An antibody Fv against a DUF1161 domain-containing protein

The target is a DUF1161 domain-containing protein from Pseudomonadota, and the binder is an antibody Fv, numbered sequentially along each chain. Every structure and outcome here is a model's prediction, and none comes from an experiment.

Target sequence: MKKVLFAAGLMALAGSTFAAAKDCETLKSEIDAKIQAKGASSYTLEIVDKGSVTDRQVVGTCDGGTKEIVYQRN

Starting design: VH: EVQLVESGGGLVQPGGSLRLSCAASGFTNSNYERHWVRQAPGKGLEWVASISPLIGFTYYADSVKGRFTISADTSKNTAYLQMNSLRAEDTAVYYCARDDPSSPVLLDALGYWGQGTLVTVSS VL: DIQMTQSPSSLSASVGDRVTITCRASQSISNLLAWYQQKPGKAPKLLIYSASSLQSGVPSRFSGSRSGTDFTLTISSLQPEDFATYYCQQGYSSLLTFGQGTKVEIK

A model of the two together, with the target as the first chain:
């Protein structure tokens, strides 16, 4: 059961500073475009909870530092 | 704490060679990209070369292509810049830089910098 | 190569002033633009990445924006420690390029 109570993160607007952390989907898209520009042709990018994946290289953090993007060459 | 320490700079005659090193410490993996950026006295920043262990390629500015070679020993968390056929216009402080995990890695936003090592090429 | 044209080359300002520095790319670079601050004798310091994302530990008076190929660094209220040289840098190409720099001097 995926129980992500997202409303709490979205409702903390005024008077609270969420870190100016980039949205994970936006960050993943930027990283994806850059890896292609660097000449890579076969790889996987995945958004994961921070620290939950230890067998792949972290290439970004996002969503207020709660998530990260991991990279693997295929 | 992440640190980058450059070494290997010095005085060299035109046509000579130097090898710069950039040792990194204070983080848990060595697969992040490394970049060399130079600054001639009184001038702006000029990118020189990059190595991407994750992607598997190296990249060079046209001004150094064919003369400089970037490499990395990921087991020692160290990058190198072999500089051959040096010219007076290569005189600069050479900085080693890398991406910061708290900013996106692979987007070439250089969050960590060393203190620089001076290379002087004088005729 | 992607050329980054930075303006002005220098400016004079007083503490408390709003300062704006611009950088124009010679082609589309998406939002893959970084801003750096450099003080004499020191290495550059990353301020902004991806055009508008504030680097950790950078004061909120710094902000960045993009309109097409035009990028802007704004310091909303200049502080004494902000007198430095500022550089933009594109990271869209695998061949990185920097702007020529903008020196911000005390008036």
């Amino acid at each position: 059961m995926k129980k992500v109570l997202f409303a709490a993160g979205l409702m903390a607007l005024a008077g609270s500073t969420f870190a100016a952390a980039k949205d994970c989907e936006t960050l993943k898209s930027e990283i994806d475009a850059k890896i292609q520009a660097k000449g890579a042709s076969s790889y996987t990018l995945e958004i994961v909870d921070k620290g939950s994946v230890t067998d792949r290289q972290v290439v970004g953090t996002c969503d207020g530092g709660t998530k990260e993007i991991v990279y693997q060459r295929n | 704490e992440v640190q980058l320490v450059e070494s290997g700079g010095g005085l060299v005659q035109p046509g000579g060679s130097l090898r710069l090193s950039c040792a990194a410490s204070g983080f848990t993996n060595s697969n992040y990209e490394r970049h060399w950026v130079r600054q001639a006295p009184g001038k702006g920043l000029e990118w020189v070369a990059s190595i991407s262990p994750l992607i598997g390629f190296t990249y060079y500015a046209d001004s150094v292509k064919g003369r400089f070679t970037i490499s990395a020993d990921t087991s020692k968390n160290t990058a190198y810049l072999q500089m051959n056929s040096l010219r007076a216009e290569d005189t600069a402080v050479y900085y080693c830089a890398r991406d910061d995990p708290s900013s996106p890695v692979l987007l070439d936003a250089l969050g960590y910098w060393g203190q620089g090592t001076l290379v002087t090429v004088s005729s | 190569d992607i050329q980054m044209t930075q303006s002005p080359s220098s400016l004079s300002a007083s503490v408390g002033d709003r300062v704006t520095i611009t950088c124009r790319a010679s082609q589309s670079i998406s939002n893959l633009l970084a801003w750096y601050q450099q003080k004499p004798g020191k290495a550059p310091k990353l301020l902004i990445y991806s055009a508008s994302s504030l680097q950790s530990g950078v004061p909120s008076r710094f902000s960045g924006s993009r309109s097409g190929t035009d990028f802007t660094l704004t310091i909303s209220s200049l502080q004494p420690e902000d007198f430095a040289t500022y550089y933009c840098q594109q990271g869209y190409s695998s061949l990185l390029t920097f702007g020529q720099g903008t020196k911000v001097e005390i008036k």

The site on the target combines a helix bearing Lys34, Ile35 and Lys38, a loop at Gly39 and Ala40, and strands carrying Gln57, Val59, Tyr71 and Arg73. Each step is compared with its parent, the best design up to that point.

1. Heavy-chain L54E is paired with light-chain Y49L. Leu54 rests against target Gln57 and Tyr71, hydrogen-bonding to the latter through its backbone, while framework Tyr49 has no stable contact. The pair is strongly disfavored by the calculation. No reliable pose emerges, possibly because burying a carboxylate beside Tyr71 is costly.

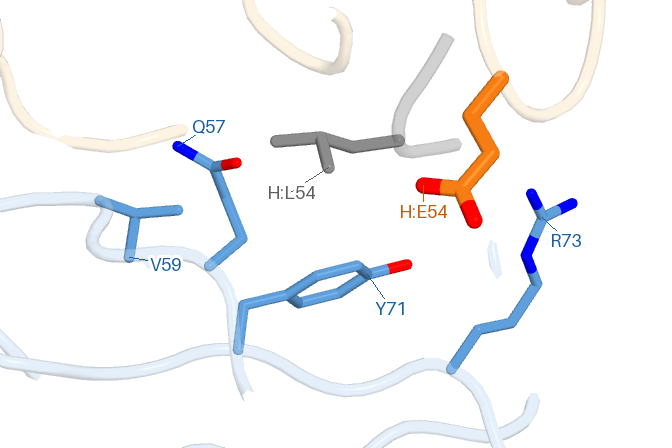
Heavy-chain L54E, with the old side chain gray, the new one orange, and target Gln57, Val59, Tyr71 and Arg73 blue. These views use one predicted model apiece and draw its polar contacts as dashes; the text counts only contacts that most of the models share.

2. Light-chain G91L/Y92D alters two residues whose backbones hydrogen-bond to target Lys34. The modelled interaction is essentially unchanged, so the parent stays. Leu91 keeps its bond, which needs no particular side chain, while Asp92 only grazes Lys34 and Ala37 in a shifted pose.

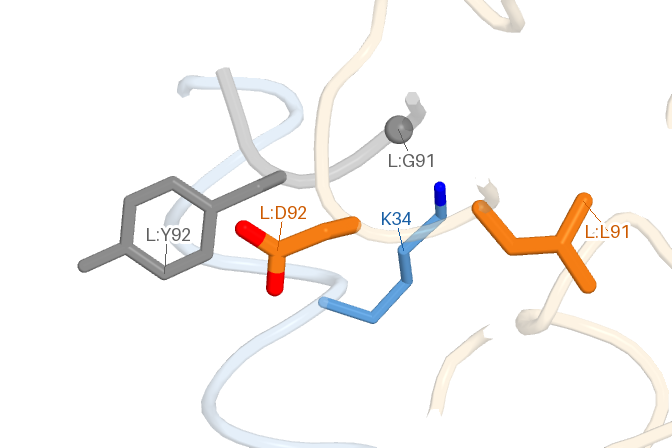
Light-chain G91L/Y92D beside target Lys34.

3. Heavy-chain N29S/L54H replaces an asparagine bonded to target Gln57 and the leucine lying on Gln57 and Tyr71. The variant underperforms in silico and cannot be placed with confidence. Polar histidine may substitute poorly for leucine, although either change could be responsible.

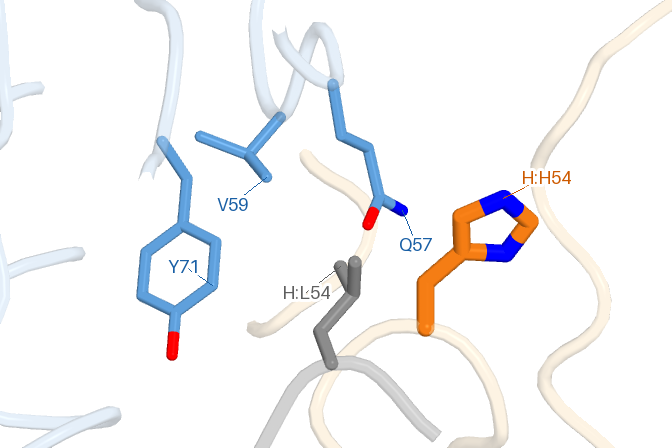
Heavy-chain L54H with target Gln57, Val59 and Tyr71.

4. Heavy-chain L54K alone exchanges that same leucine for lysine. By the model, the design is far less likely to bind, and its pose is uncertain. This isolates position 54 and suggests that the surface around target Tyr71 needs a nonpolar partner.

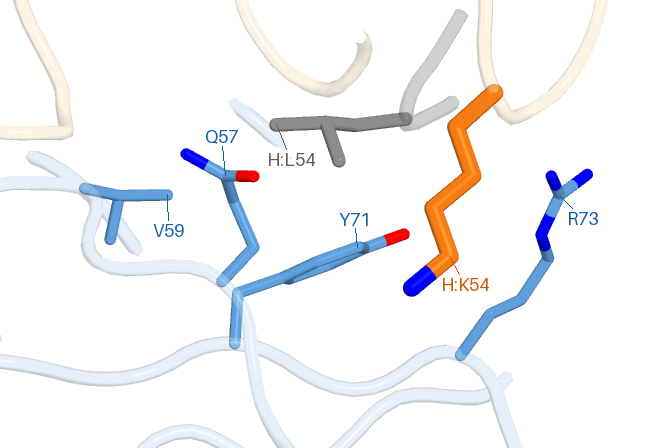
Heavy-chain L54K with target Gln57, Val59, Tyr71 and Arg73.

5. Heavy-chain L54A/Y59V shortens the leucine and replaces a tyrosine that lies along target Lys38 and bonds to its backbone. The combination is computed to be unfavorable, with no dependable pose. Both new residues are nonpolar but small, so lost surface coverage is a plausible cause, as is the missing tyrosine hydroxyl.

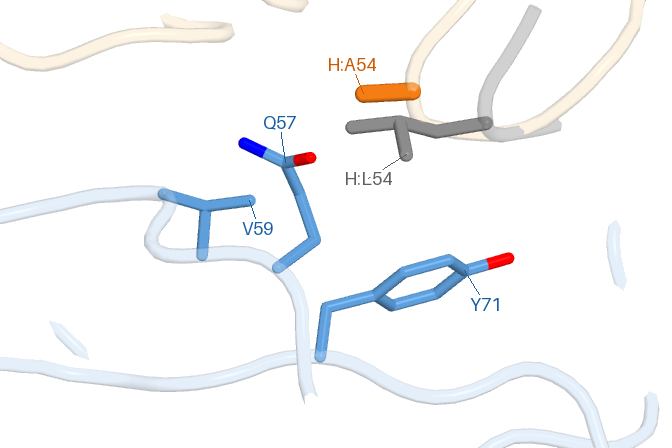
Heavy-chain L54A near target Gln57, Val59 and Tyr71.

6. Light-chain Y49K/L96F changes a tyrosine with no lasting contact and a leucine that brushes target Lys34. The calculation rates it about level with the parent, which is retained. Neither new residue engages the target steadily, and heavy-chain contacts gained and lost as the pose moves may cancel out.

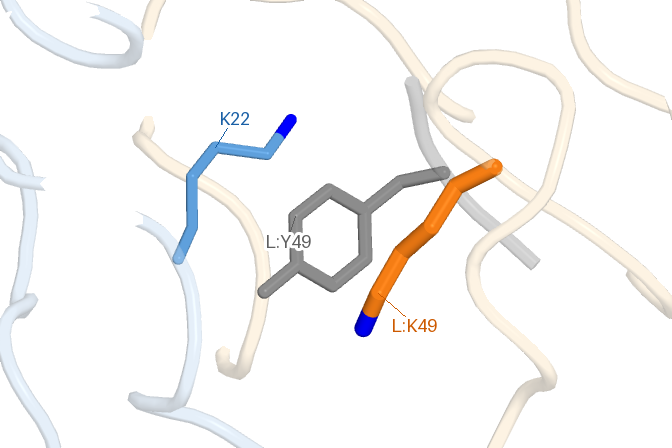
Light-chain Y49K with target Lys22.

7. Heavy-chain I55D accompanies light-chain L96Q. Ile55 nestles among target Ile35, Lys38, Ala40 and Tyr71, its backbone bonded to Arg73, whereas Leu96 hardly reaches Lys34. The modelled interaction gets weaker, and no clear pose is found. Aspartate probably suits this largely nonpolar pocket poorly, though its effect is not isolated.

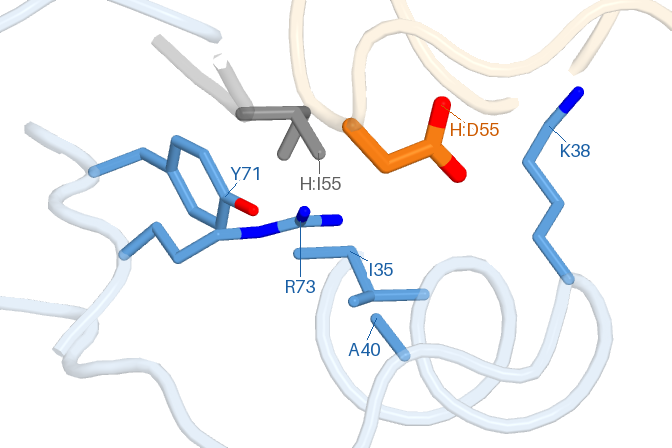
Heavy-chain I55D among target Ile35, Lys38, Ala40, Tyr71 and Arg73.

8. Heavy-chain I55L alters the same pocket residue, and light-chain L32W enlarges one with no regular contact. This design outperforms in silico and becomes the parent. Leu55 still meets target Ile35, Lys38 and Tyr71 but gives up Ala40 and the Arg73 bond, while Trp32 settles against Lys34. The pose adjusts, bringing heavy-chain Phe57 onto Ala40. An aromatic ring along the lysine's hydrocarbon stem may help, but the credit belongs to the pair.

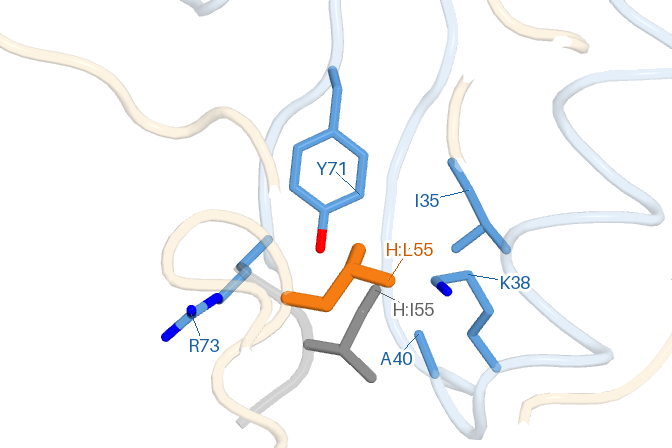
Heavy-chain I55L among target Ile35, Lys38, Ala40, Tyr71 and Arg73.

9. Heavy-chain N31Y replaces an asparagine that now leans on target Gln57. The change is computed to be neutral and is not kept. Tyrosine meets the same glutamine, so its larger surface apparently adds little.

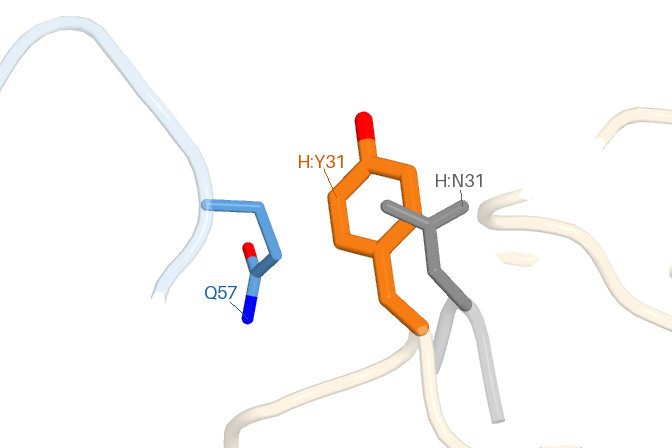
Heavy-chain N31Y beside target Gln57.

10. Heavy-chain F57V/D108Y replaces the ring covering target Gly39 and Ala40 and the aspartate that forms salt bridges with Lys34 and Lys38. The calculation heavily disfavors the variant and yields no trustworthy pose. Losing the charge partner of both lysines is a likely cause, though reduced packing on the loop may contribute.

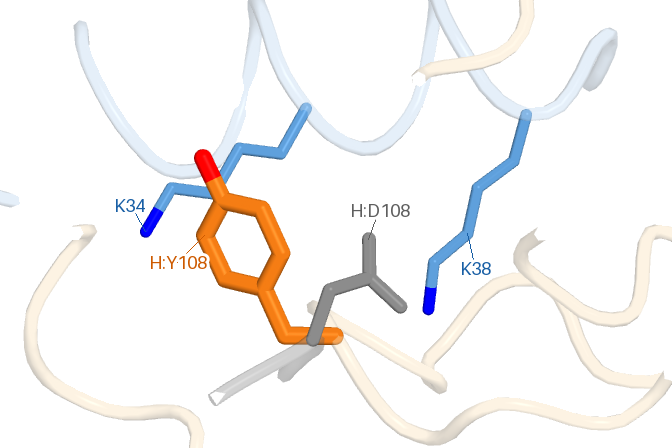
Heavy-chain D108Y with target Lys34 and Lys38.

11. Heavy-chain P101W changes a CDR-H3 proline that has no persistent target contact. The modelled interaction gets stronger, and the change is carried forward. Trp101 only skims target Leu13 in a shifted pose, too little to explain the gain. Removing proline may let the loop settle differently.

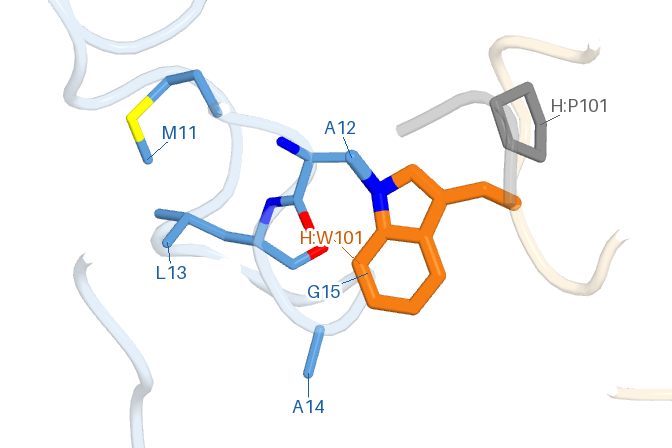
Heavy-chain P101W near target Met11 through Gly15.

12. Light-chain Y49F/S50G removes hydroxyl groups at two positions that hold no steady contact. The design is about as likely to bind, by the model, and the parent stands. Phe49 lightly touches target Phe18, Gly50 stays free, and heavy-chain Leu55 gains a backbone bond to Arg73 without evident benefit.

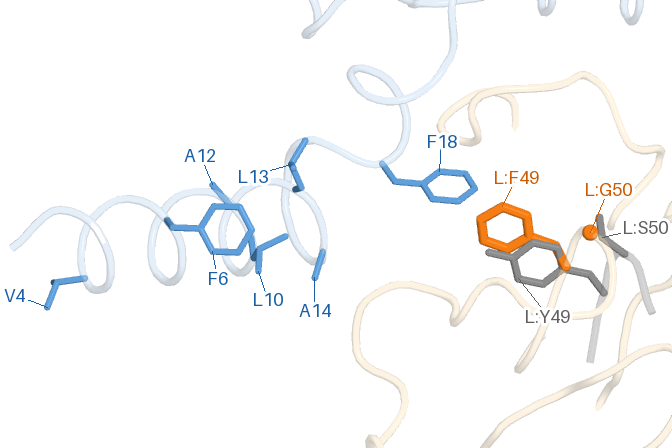
Light-chain Y49F/S50G with target residues including Leu10, Leu13 and Phe18.

13. Heavy-chain L55Y puts an aromatic ring where leucine sits among target Ile35, Lys38 and Tyr71. It underperforms by a wide margin in silico, leaving no convincing pose. The pocket accepts isoleucine and leucine, so tyrosine is probably too bulky, or too polar at its tip.

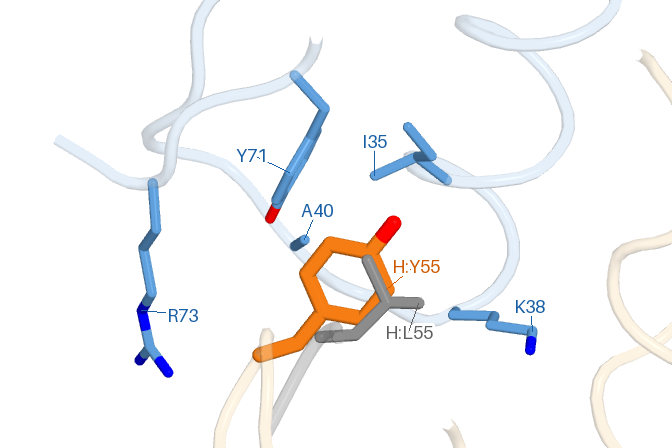
Heavy-chain L55Y among target Ile35, Lys38, Ala40, Tyr71 and Arg73.

14. Light-chain Y92F takes the hydroxyl from a ring that now just reaches target Lys34 and Ala37. The calculation shows no real preference, and the parent remains. Phenylalanine makes the same marginal contacts, suggesting that the hydroxyl matters little.

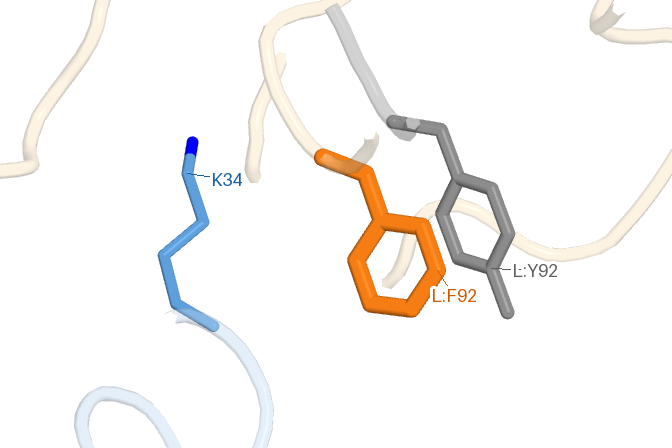
Light-chain Y92F beside target Lys34.

15. Heavy-chain S103D/L106H alters a CDR-H3 serine grazing target Gly60 and a leucine grazing Lys34 and Val59. The result is less likely to bind, by the model. Asp103 lies against target Ala19 in an altered pose, and His106 has no stable partner. Added polarity may unsettle the loop's fit.

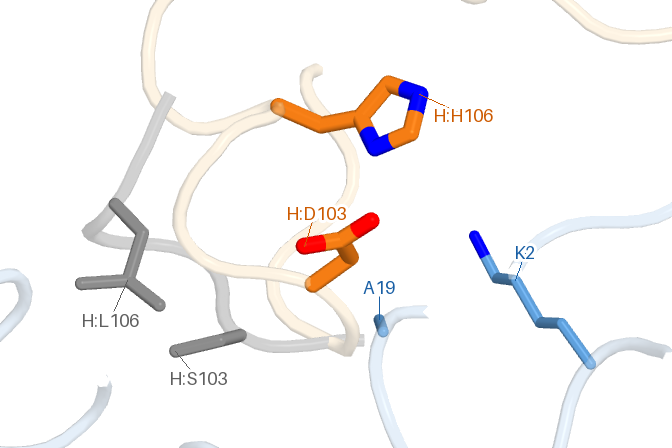
Heavy-chain S103D/L106H with target Lys2 and Ala19.

16. Heavy-chain G56F/L107F installs rings at positions in faint contact with target Arg73 and Lys34, respectively. The pair is disfavored by the calculation. Phe56 lies on Arg73, but heavy-chain Pro53 and Leu54 lose their backbone bonds to that arginine, and Phe107 finds no lasting contact. The new packing may not repay the lost bonds.

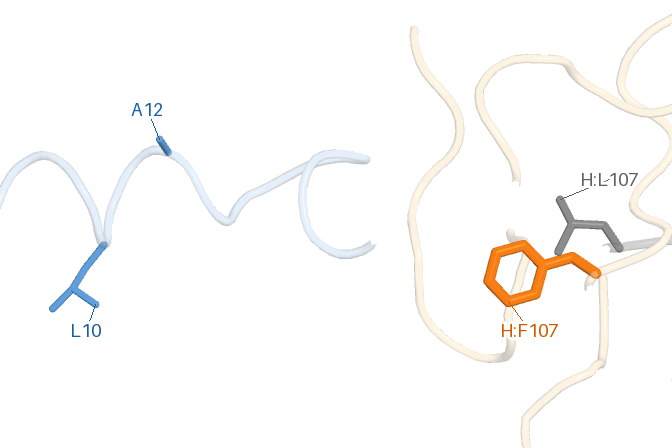
Heavy-chain L107F with target Leu10 and Ala12.

17. Light-chain N31S/Y92F changes an asparagine that no longer holds its initial bond to target Glu30, along with the tyrosine skirting Lys34 and Ala37. The combination is computed to be favorable and becomes the parent. Ser31 makes no steady contact, but Phe92 rests on Ala37 and heavy-chain Leu106 gains a backbone bond to Lys34. Since Y92F alone is neutral on the same parent, N31S appears to matter, by itself or jointly, perhaps through the shift in pose.

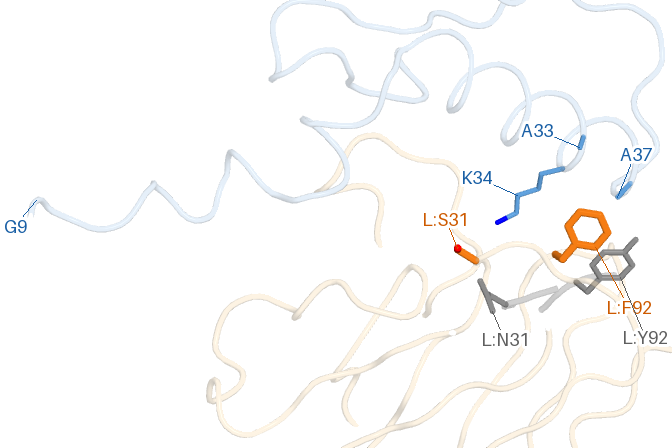
Light-chain N31S/Y92F with target Gly9, Ala33, Lys34 and Ala37.

18. Heavy-chain F57K joins light-chain W32Y. Phe57 covers target Gly39 and Ala40, while Trp32 lies against Glu30 and Lys34. The calculation favors the variant, and both changes are kept. Lys57 hydrogen-bonds to the Gly39 backbone, Tyr32 stays on Lys34, and heavy-chain Pro104 and Val105 gain packing with target Leu27 and Val59. A donor for the loop's carbonyl and a smaller ring may together let CDR-H3 seat more closely.

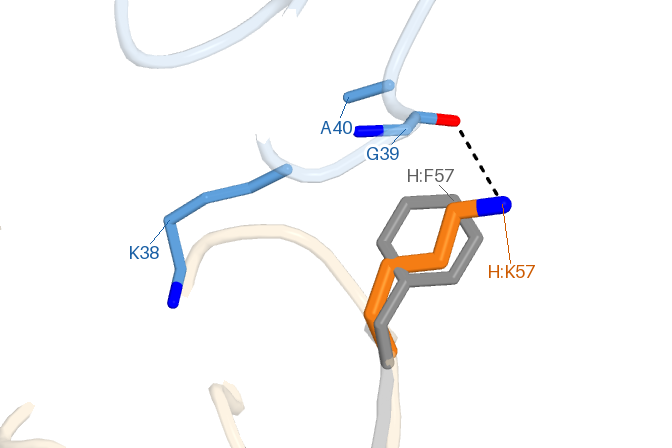
Heavy-chain F57K beside target Lys38, Gly39 and Ala40.

The best design is that of step 18, which far outperforms the start in silico and has a confidently predicted interface. It carries heavy-chain I55L/F57K/P101W and light-chain N31S/L32Y/Y92F.

Final design: VH: EVQLVESGGGLVQPGGSLRLSCAASGFTNSNYERHWVRQAPGKGLEWVASISPLLGKTYYADSVKGRFTISADTSKNTAYLQMNSLRAEDTAVYYCARDDWSSPVLLDALGYWGQGTLVTVSS VL: DIQMTQSPSSLSASVGDRVTITCRASQSISSYLAWYQQKPGKAPKLLIYSASSLQSGVPSRFSGSRSGTDFTLTISSLQPEDFATYYCQQGFSSLLTFGQGTKVEIK

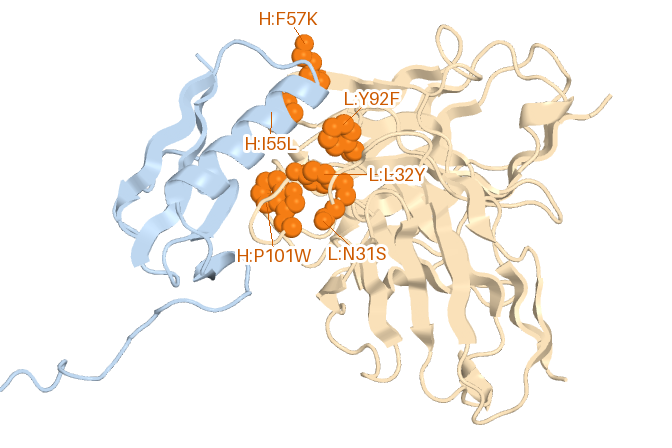
The final complex, with the target pale blue, the binder pale orange, and side chains that differ from the start as orange spheres.

Against this target, the predictions favor medium-sized aliphatic side chains in CDR-H2: heavy-chain Leu54 on target Gln57 and Tyr71, and leucine or isoleucine at position 55 in the pocket beside Ile35. They also favor giving the target's Lys34 and Lys38 both a counter-charge, heavy-chain Asp108, and aromatic neighbors, light-chain Tyr32 and heavy-chain Tyr59. Heavy-chain Asn29 and Asn31 bond to target Gln57, while in CDR-H3 Val105 pairs its backbone with target Val59 and Trp101, favored even as a single change, ends up against Gln57. Heavy-chain Lys57 and light-chain Ser31, Tyr32 and Phe92 are supported only in combinations.

The predictions argue most directly against charge at heavy-chain position 54 and tyrosine at 55. Less certainly, because the changes come in pairs, they discourage histidine or alanine at 54, aspartate at 55, the loss of Asp108 or Tyr59, added polarity at 103 and 106, and added bulk at 56 and 107 of the same chain.